Reading a two-helix minibinder against an inorganic diphosphatase

Our target today is an inorganic diphosphatase, the enzyme family that splits pyrophosphate into two phosphates. The sequence shown may be only one domain of it.

Target: MATHATHITQGQQFFTNLDQIYADSSLVVDRAKDTKHPRIPQAVYPVDYGYLEGTTGGDGQPVDVFRGSAKNAGVVGVFLTADREKHDVEVKVLLDCTDEEIDQVRHLLKEVLKIGGLLVRRDHSLL

The binder is a minibinder of 65 residues, and this starting design is our first reference.

Starting design: MDEVTASNAVDELQDFLEYLQDIYNEKKRKGGDDDDDDDDDDDWEDKFRRGLAQVQAIHDAFADS

Modelled complex:
């Protein structure tokens, strides 16, 4: 029988590690809020999108970030994305996003860009 | 796009890993690129594997020991 307490504890450590990565790096915004996607003009970024300079994710590239407007909310989750047409798998950190902004990012990725994925929300309410 | 918390993350991450494997297998079959040498020239396979390994590491971080 699996223990959910162990999974929650390890999940907290994953996000705590992201907190440290963010604290030690500088965000570079590639696409500002309300700008258009470079290839799909009907796709408009609902929040700032960029990367954490000086980081190396598991894929060998800097860590990608969507940064919202909830100042000091910190890391609130990640989107795990799979682009079936580009054969591309990425992890995108949700930084300082309100719940509404998370829903807007989900809509951009899933409904506008047609990118498959999984939203993993940080579970803060149980602790 | 599905949404998970820590309480059901392992099952959803496993499903996502299977989805990633399906994407990988589909590309290998369609591309005629399924057994060539290291495919660094186009870089898709190396980048895909690294992304998949990152998701696997996230799954493992949520999984029971």
């Amino acid at each position: 029988m699996a223990t959910h307490a162990t999974h929650i504890t390890q999940g907290q450590q994953f996000f705590t590690n992201l907190d440290q990565i963010y604290a030690d790096s500088s965000l570079v915004v590639d696409r500002a809020k309300d700008t258009k996607h470079p290839r799909i003009p009907q796709a408009v970024y609902p929040v700032d999108y960029g990367y954490l300079e000086g980081t190396t994710g598991g894929d060998g590239q800097p860590v990608d970030v969507f940064r919202g407007s909830a100042k000091n909310a910190g890391v609130v989750g990640v989107f795990l994305t799979a682009d079936r047409e580009k054969h591309d798998v990425e992890v995108k950190v949700l930084l300082d996003c309100t719940d509404e902004e998370i829903d807007q990012v989900r809509h951009l990725l899933k409904e506008v860009l047609k990118i498959g994925g999984l939203l993993v929300r940080r579970d803060h309410s149980l602790l | 796009m599905d949404e998970v918390t820590a309480s059901n993350a392992v099952d959803e991450l496993q499903d996502f890993l299977e989805y990633l494997q399906d994407i990988y297998n589909e590309k290998k079959r369609k591309g005629g690129d399924d057994d060539d040498d290291d495919d660094d020239d186009d870089d898709w396979e190396d980048k895909f594997r690294r992304g998949l390994a990152q998701v696997q590491a996230i799954h493992d971080a949520f999984a029971d020991s």

Please keep one thing in mind throughout: the structures and the outcomes I describe are all computed, none is measured, and whether any of these designs really binds is unknown.

So how does the starting design sit? It has a short strand at its N-terminus, then two helices joined by a loop rich in aspartate. On the first helix, the binder's Leu13 and Phe16 lie against the target's Leu118, and Phe16 also reaches Leu80, Thr81, Ala82 and Gly117. Further along, Leu20 meets the target's Val89, Ile23 lies along Arg84, and Glu26 forms a salt bridge with that same arginine. The second helix brings Phe48 to the target's His87 and Val89, Gln54 to Gly58 and Val91, Val55 to Leu80, Ile58 to Phe14, and Phe62 to Gly11 and Val120. It is a largely nonpolar interface with charge at its edges.

The first mutant puts valine in place of Glu3, on the N-terminal strand. This glutamate has no lasting contact with the target. Basically, valine in place of Glu3 pushes predicted binding nowhere, and the reference stays. Val3 finds no lasting contact either, so swapping charge for a nonpolar side chain probably matters little here.

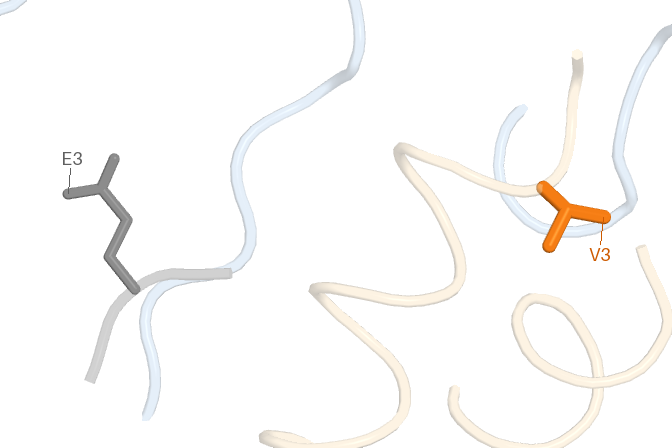
Valine in place of Glu3, with the old side chain gray, the new one orange and the old binder laid onto the new pose; no target residue is close enough to be drawn. Only one of the repeated predictions is pictured each time, with dashes for its possible hydrogen bonds; the text counts only contacts that most of the models share.

The next mutant puts tyrosine in place of Ile58. On the second helix, Ile58 rests on the target's Phe14. Tyrosine in place of Ile58 is a large predicted loss for binding, and we keep the reference. The model no longer settles on a dependable placement, so there are no new contacts to read. Tyrosine is bulkier than isoleucine and carries a polar hydroxyl, which may suit this nonpolar spot poorly.

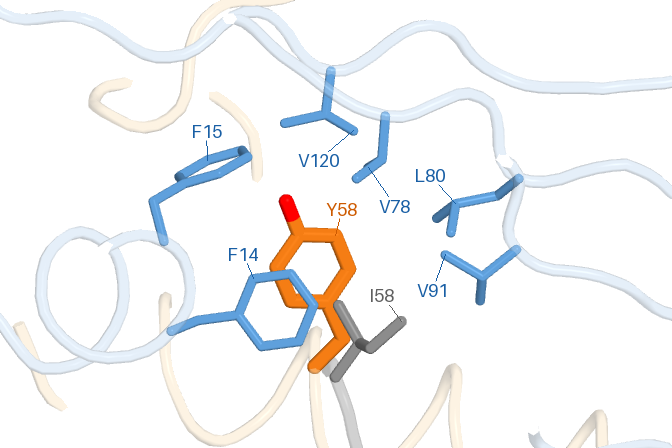
Tyrosine in place of Ile58, near the target's Phe14, Phe15, Val78, Leu80, Val91 and Val120.

Now two mutations together: glutamate in place of Asp2, on the strand, and lysine in place of His59, on the second helix. Neither old residue holds a steady contact. Per the model, the pair probably leaves recognition of the target intact, and the reference stands. Glu2 does gain a hydrogen bond, backbone to backbone, with the target's Leu119, while Lys59 touches nothing steadily. That extra bond brings no visible gain in this pairing, and the contacts don't say why.

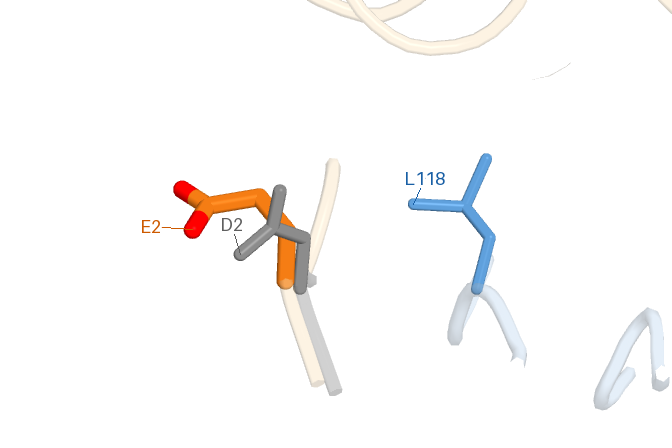
Glutamate in place of Asp2, with the target's Leu118.

Next comes alanine in place of Gly51, on the second helix, where the glycine only grazes the target's Val89. The variant with alanine in place of Gly51 is annotated as affinity-lowering, a plain predicted loss, so the reference is unchanged. Ala51 actually makes fuller contact with Val89. The contacts therefore don't explain the loss, and we should resist reading more contact as better binding.

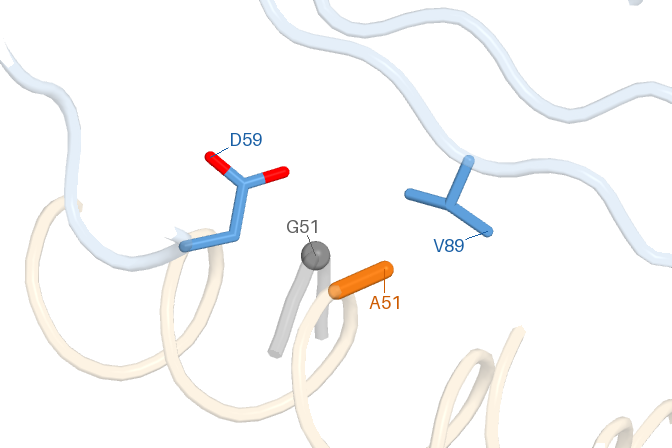
Alanine in place of Gly51, with the target's Asp59 and Val89.

Here is another pair: leucine in place of Glu3 and alanine in place of Phe62. Glu3 has no steady partner, while Phe62, near the end of the second helix, covers the target's Gly11 and Val120. In this double variant, the binder's predicted hold on the target is far weaker, and the reference remains. No reliable pose emerges. Alanine is much smaller than phenylalanine, so lost nonpolar cover at position 62 is a likely contributor, but the leucine came along and neither mutation is isolated.

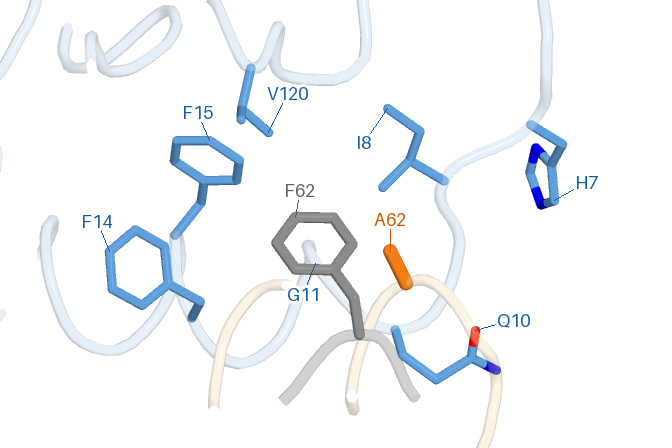
Alanine in place of Phe62, with the target's His7, Ile8, Gln10, Gly11, Phe14, Phe15 and Val120.

The following mutant carries phenylalanine in place of Leu20 and threonine in place of Lys47. Leu20, on the first helix, sits against the target's Val89, and Lys47, at the start of the second, has no steady contact. Basically, the two together push predicted binding sharply downward, and neither is kept. The modelled complex loses its definite arrangement. The larger phenylalanine may be too big for the space beside Val89, though the threonine could share the blame.

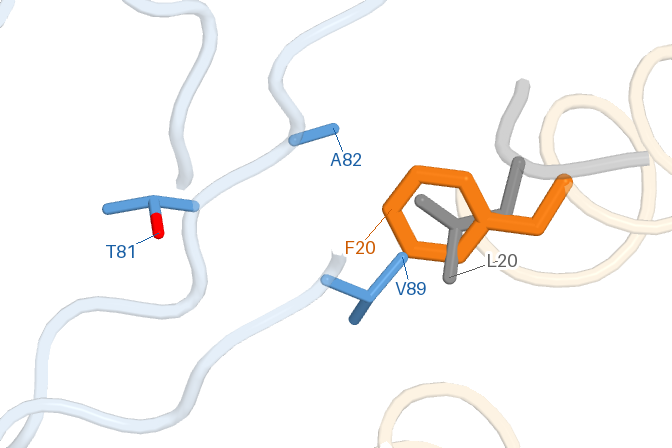
Phenylalanine in place of Leu20, with the target's Thr81, Ala82 and Val89.

Next, proline in place of Ile23 and tyrosine in place of Phe48. Ile23 lies on the target's Arg84 from the first helix, and Phe48 covers His87 and Val89 from the second. The combination is a large predicted loss for binding, and the reference holds. Once more the model gives no trustworthy pose. Proline generally disrupts helices, so it is a natural suspect, but this mutant can't separate it from the tyrosine.

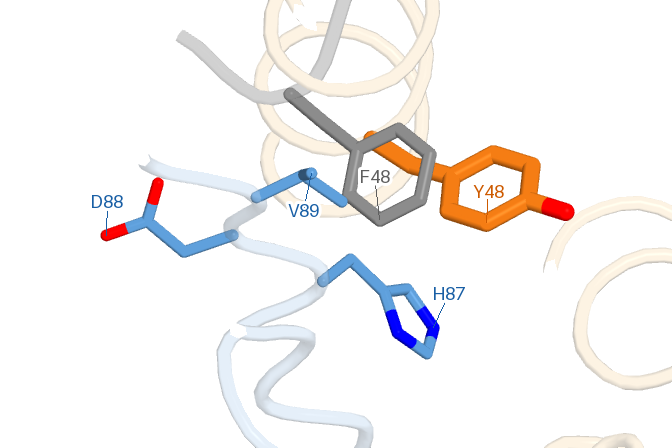
Tyrosine in place of Phe48, with the target's His87, Asp88 and Val89.

A quieter position now: glutamate in place of Asp64, in the C-terminal tail, where the aspartate has no steady contact. Per the model, glutamate in place of Asp64 probably leaves recognition of the target intact, and we carry nothing forward. Glu64 has no steady contact either. The charge is the same and only the length changes, which fits the flat result.

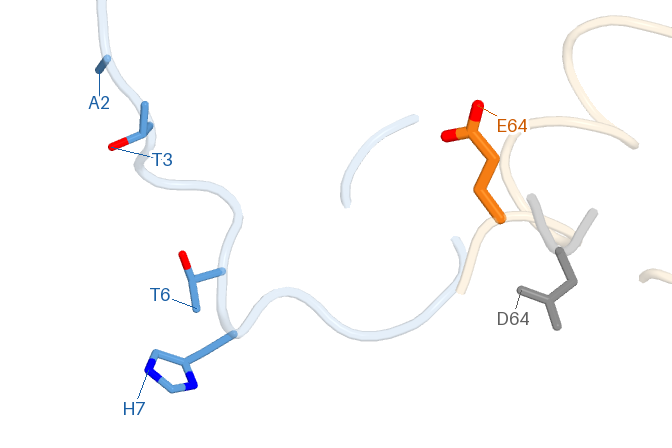
Glutamate in place of Asp64, with the target's Ala2, Thr3, Thr6 and His7.

We return to position 51, with alanine in place of Gly51, now joined by glutamine in place of Lys30 on the first helix. Gly51 grazes the target's Val89, and Lys30 touches nothing steadily. The double variant is annotated as affinity-lowering, again a plain predicted loss, and the reference stays. Ala51 leans on Val89 as before, and Gln30 stays free of the target. This matches the result for the alanine alone, so the glutamine doesn't appear to rescue it.

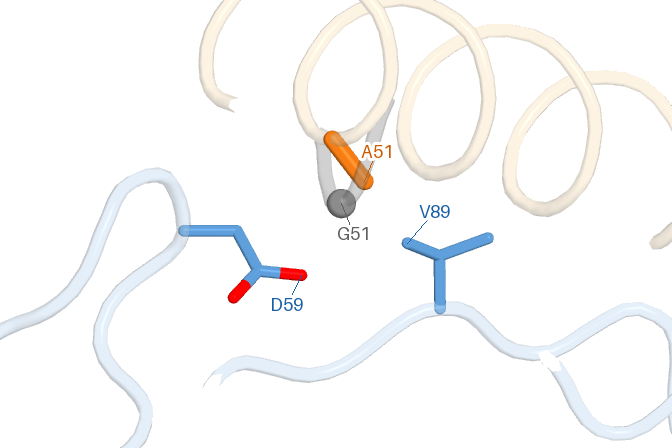
Alanine in place of Gly51, in the mutant that also carries glutamine in place of Lys30, with the target's Asp59 and Val89.

Glutamate in place of Asp2 also comes back, this time with arginine in place of Lys47. Neither old residue has a steady contact. In this variant, the binder's predicted hold on the target is stronger, a plain gain, so both mutations enter the reference. Glu2 again pairs its backbone with that of the target's Leu119, and Arg47 forms a salt bridge with Asp88. Opposite charges meeting there may well help, but arginine is never tested alone.

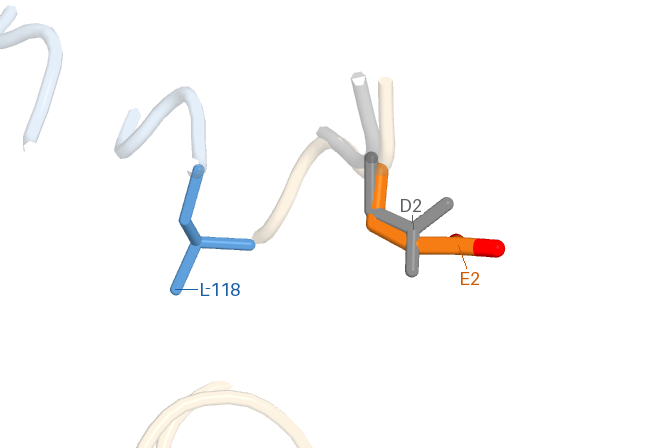
Glutamate in place of Asp2, in the mutant that also carries arginine in place of Lys47, with the target's Leu118.

On this new reference, we try lysine in place of Glu12 and tyrosine in place of Phe16. Glu12 lies against the target's Leu118, and Phe16 covers Leu80, Ala82, Gly117 and Leu118. Basically, the pair pushes predicted binding nowhere, and the reference stays. Lys12 now only skims Leu118. Tyr16 keeps Leu80, Gly117 and Leu118, gives up Ala82, and makes a side-chain hydrogen bond to the backbone of Leu80. Its retained aromatic ring probably preserves much of the cover.

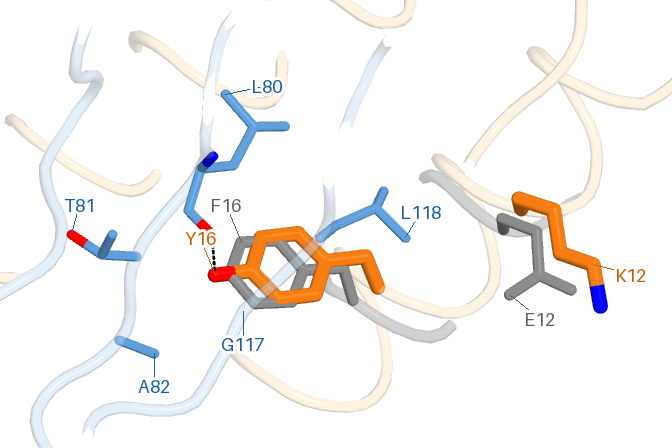
Tyrosine in place of Phe16 and lysine in place of Glu12, with the target's Leu80, Thr81, Ala82, Gly117 and Leu118.

Position 58 returns with methionine in place of Ile58, which still rests on the target's Phe14. Methionine in place of Ile58 is predicted to be binding-neutral, and isoleucine is kept. Met58 reaches Phe14, Val78, Leu80 and Val120, a wider set of contacts with no gain to show for it. Both side chains are nonpolar, which probably explains why the swap is tolerated.

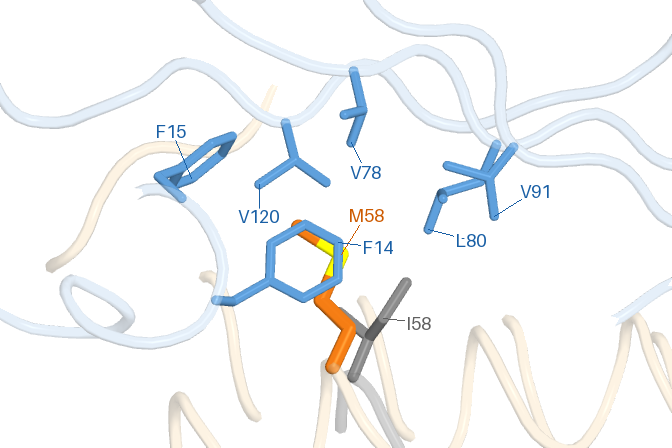
Methionine in place of Ile58, with the target's Phe14, Phe15, Val78, Leu80, Val91 and Val120.

Next, isoleucine in place of Phe48 and asparagine in place of Gln54. Phe48 covers the target's His87 and Val89; Gln54 touches Gly58 and Val91, and its side chain hydrogen-bonds to the backbone of Gly58. Per the model, the pair probably impairs recognition of the target, and severely, so the reference holds. No firm binding pose is left. Losing the aromatic ring at position 48 may hurt, but the shorter asparagine is changed at the same time.

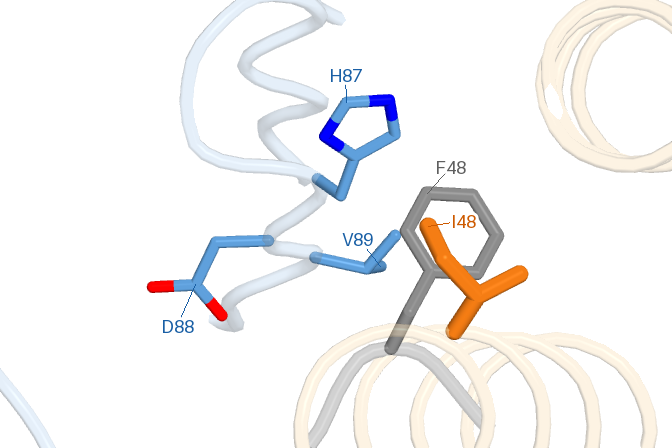
Isoleucine in place of Phe48, with the target's His87, Asp88 and Val89.

Now leucine in place of Phe62, the residue covering the target's Gly11 and Val120. The variant with leucine in place of Phe62 is annotated as affinity-enhancing, a plain predicted gain, and it becomes the reference. Leu62 keeps Gly11 but lets go of Val120. Elsewhere, the binder's Ala6 now meets Phe15, and Ser7 hydrogen-bonds to Asp123, through its backbone and otherwise, while Val4 loses Leu118. Perhaps the smaller nonpolar side chain lets the binder settle better at its N-terminus.

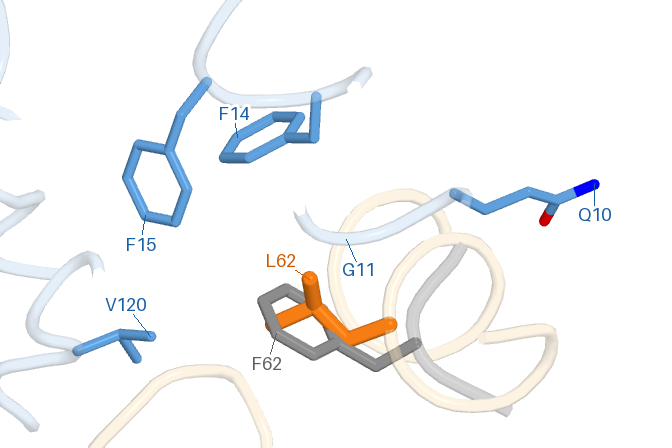
Leucine in place of Phe62, with the target's Gln10, Gly11, Phe14, Phe15 and Val120.

From there, we take tryptophan in place of Ile23 and leucine in place of Gln54. Ile23 lies on the target's Arg84, and Gln54 has its contacts with Gly58 and Val91 plus the hydrogen bond to the backbone of Gly58. In this double variant, the binder's predicted hold on the target is weaker, a plain loss, and neither mutation is kept. Trp23 spreads over Ala82, Asp83, Arg84 and His87, yet the binder's Glu26 loses its salt bridge with Arg84, and Phe48 loses His87. Leu54 keeps only Val91. The bulky tryptophan may disturb its neighbors, but the two changes can't be separated.

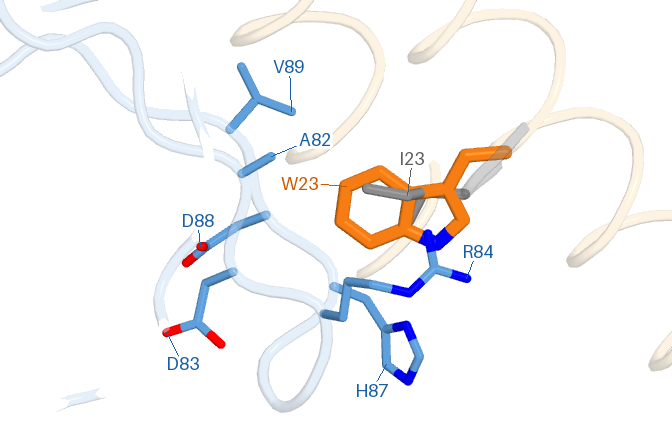
Tryptophan in place of Ile23, with the target's Ala82, Asp83, Arg84, His87, Asp88 and Val89.

Then tyrosine in place of Thr5 and alanine in place of Gln54. Thr5, on the strand, just brushes the target's Val120, Arg121 and Asp123, and Gln54 makes the contacts we have just seen. Basically, the pair pushes predicted binding upward, a plain gain, and both mutations join the reference. Tyr5 now lies against Arg121, Arg122 and Asp123, while Ala54 keeps Gly58 but drops Val91 and the hydrogen bond. The larger aromatic surface of Tyr5 plausibly outweighs that loss, though neither mutation is tested alone.

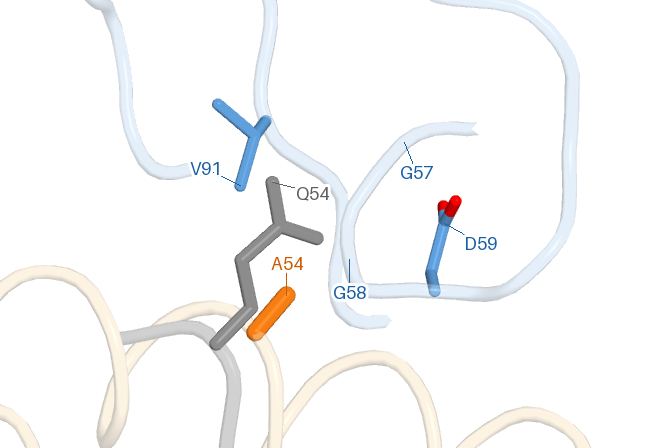
Alanine in place of Gln54, with the target's Gly57, Gly58, Asp59 and Val91.

That is the last mutant, and the reference now standing is the overall best. It carries glutamate at 2, tyrosine at 5, arginine at 47, alanine at 54 and leucine at 62, and its predicted binding is far better than the starting design's.

Final design: MEEVYASNAVDELQDFLEYLQDIYNEKKRKGGDDDDDDDDDDDWEDRFRRGLAAVQAIHDALADS

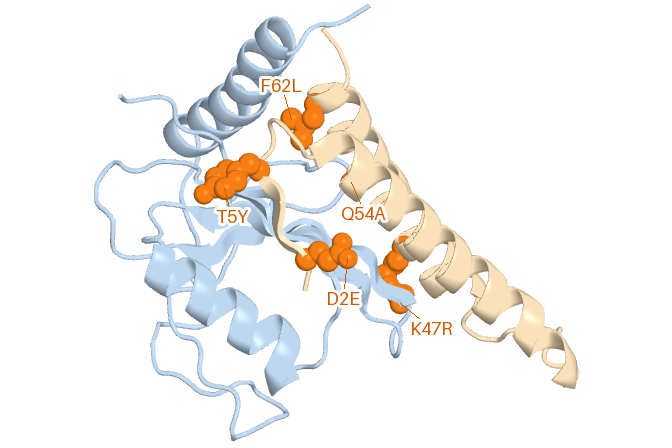
The whole final complex, with the target pale blue, the binder pale orange, and the side chains that differ from the start as orange spheres.

So what does this target want from a binder? The predictions favor a nonpolar core along both helices. Leu13, Phe16 and Leu20 cover the target's Leu80, Leu118 and Val89. At 16 an aromatic side chain serves, since tyrosine held level, if only alongside lysine at 12. Position 58 takes isoleucine or methionine, but not tyrosine. Position 62 favors leucine over phenylalanine, and alanine there fared badly in company. Phenylalanine is the safe choice at 48, and leucine at 20, though their replacements were tried only in pairs.

Around that core, the predictions favor matched charges: Glu26 facing the target's Arg84, and Arg47 facing Asp88. On the N-terminal strand, backbone pairing with Leu119 and Arg121 and a broad aromatic residue at 5 look useful. Position 54 accepts alanine in the best design, so its hydrogen bond seems dispensable there.

What should you avoid? Keep glycine at 51, because alanine lost both times. Be wary of proline or tryptophan at 23, remembering that each came with a partner. And don't simply count contacts: several mutants here touch more of the target and are predicted to bind no better, or worse.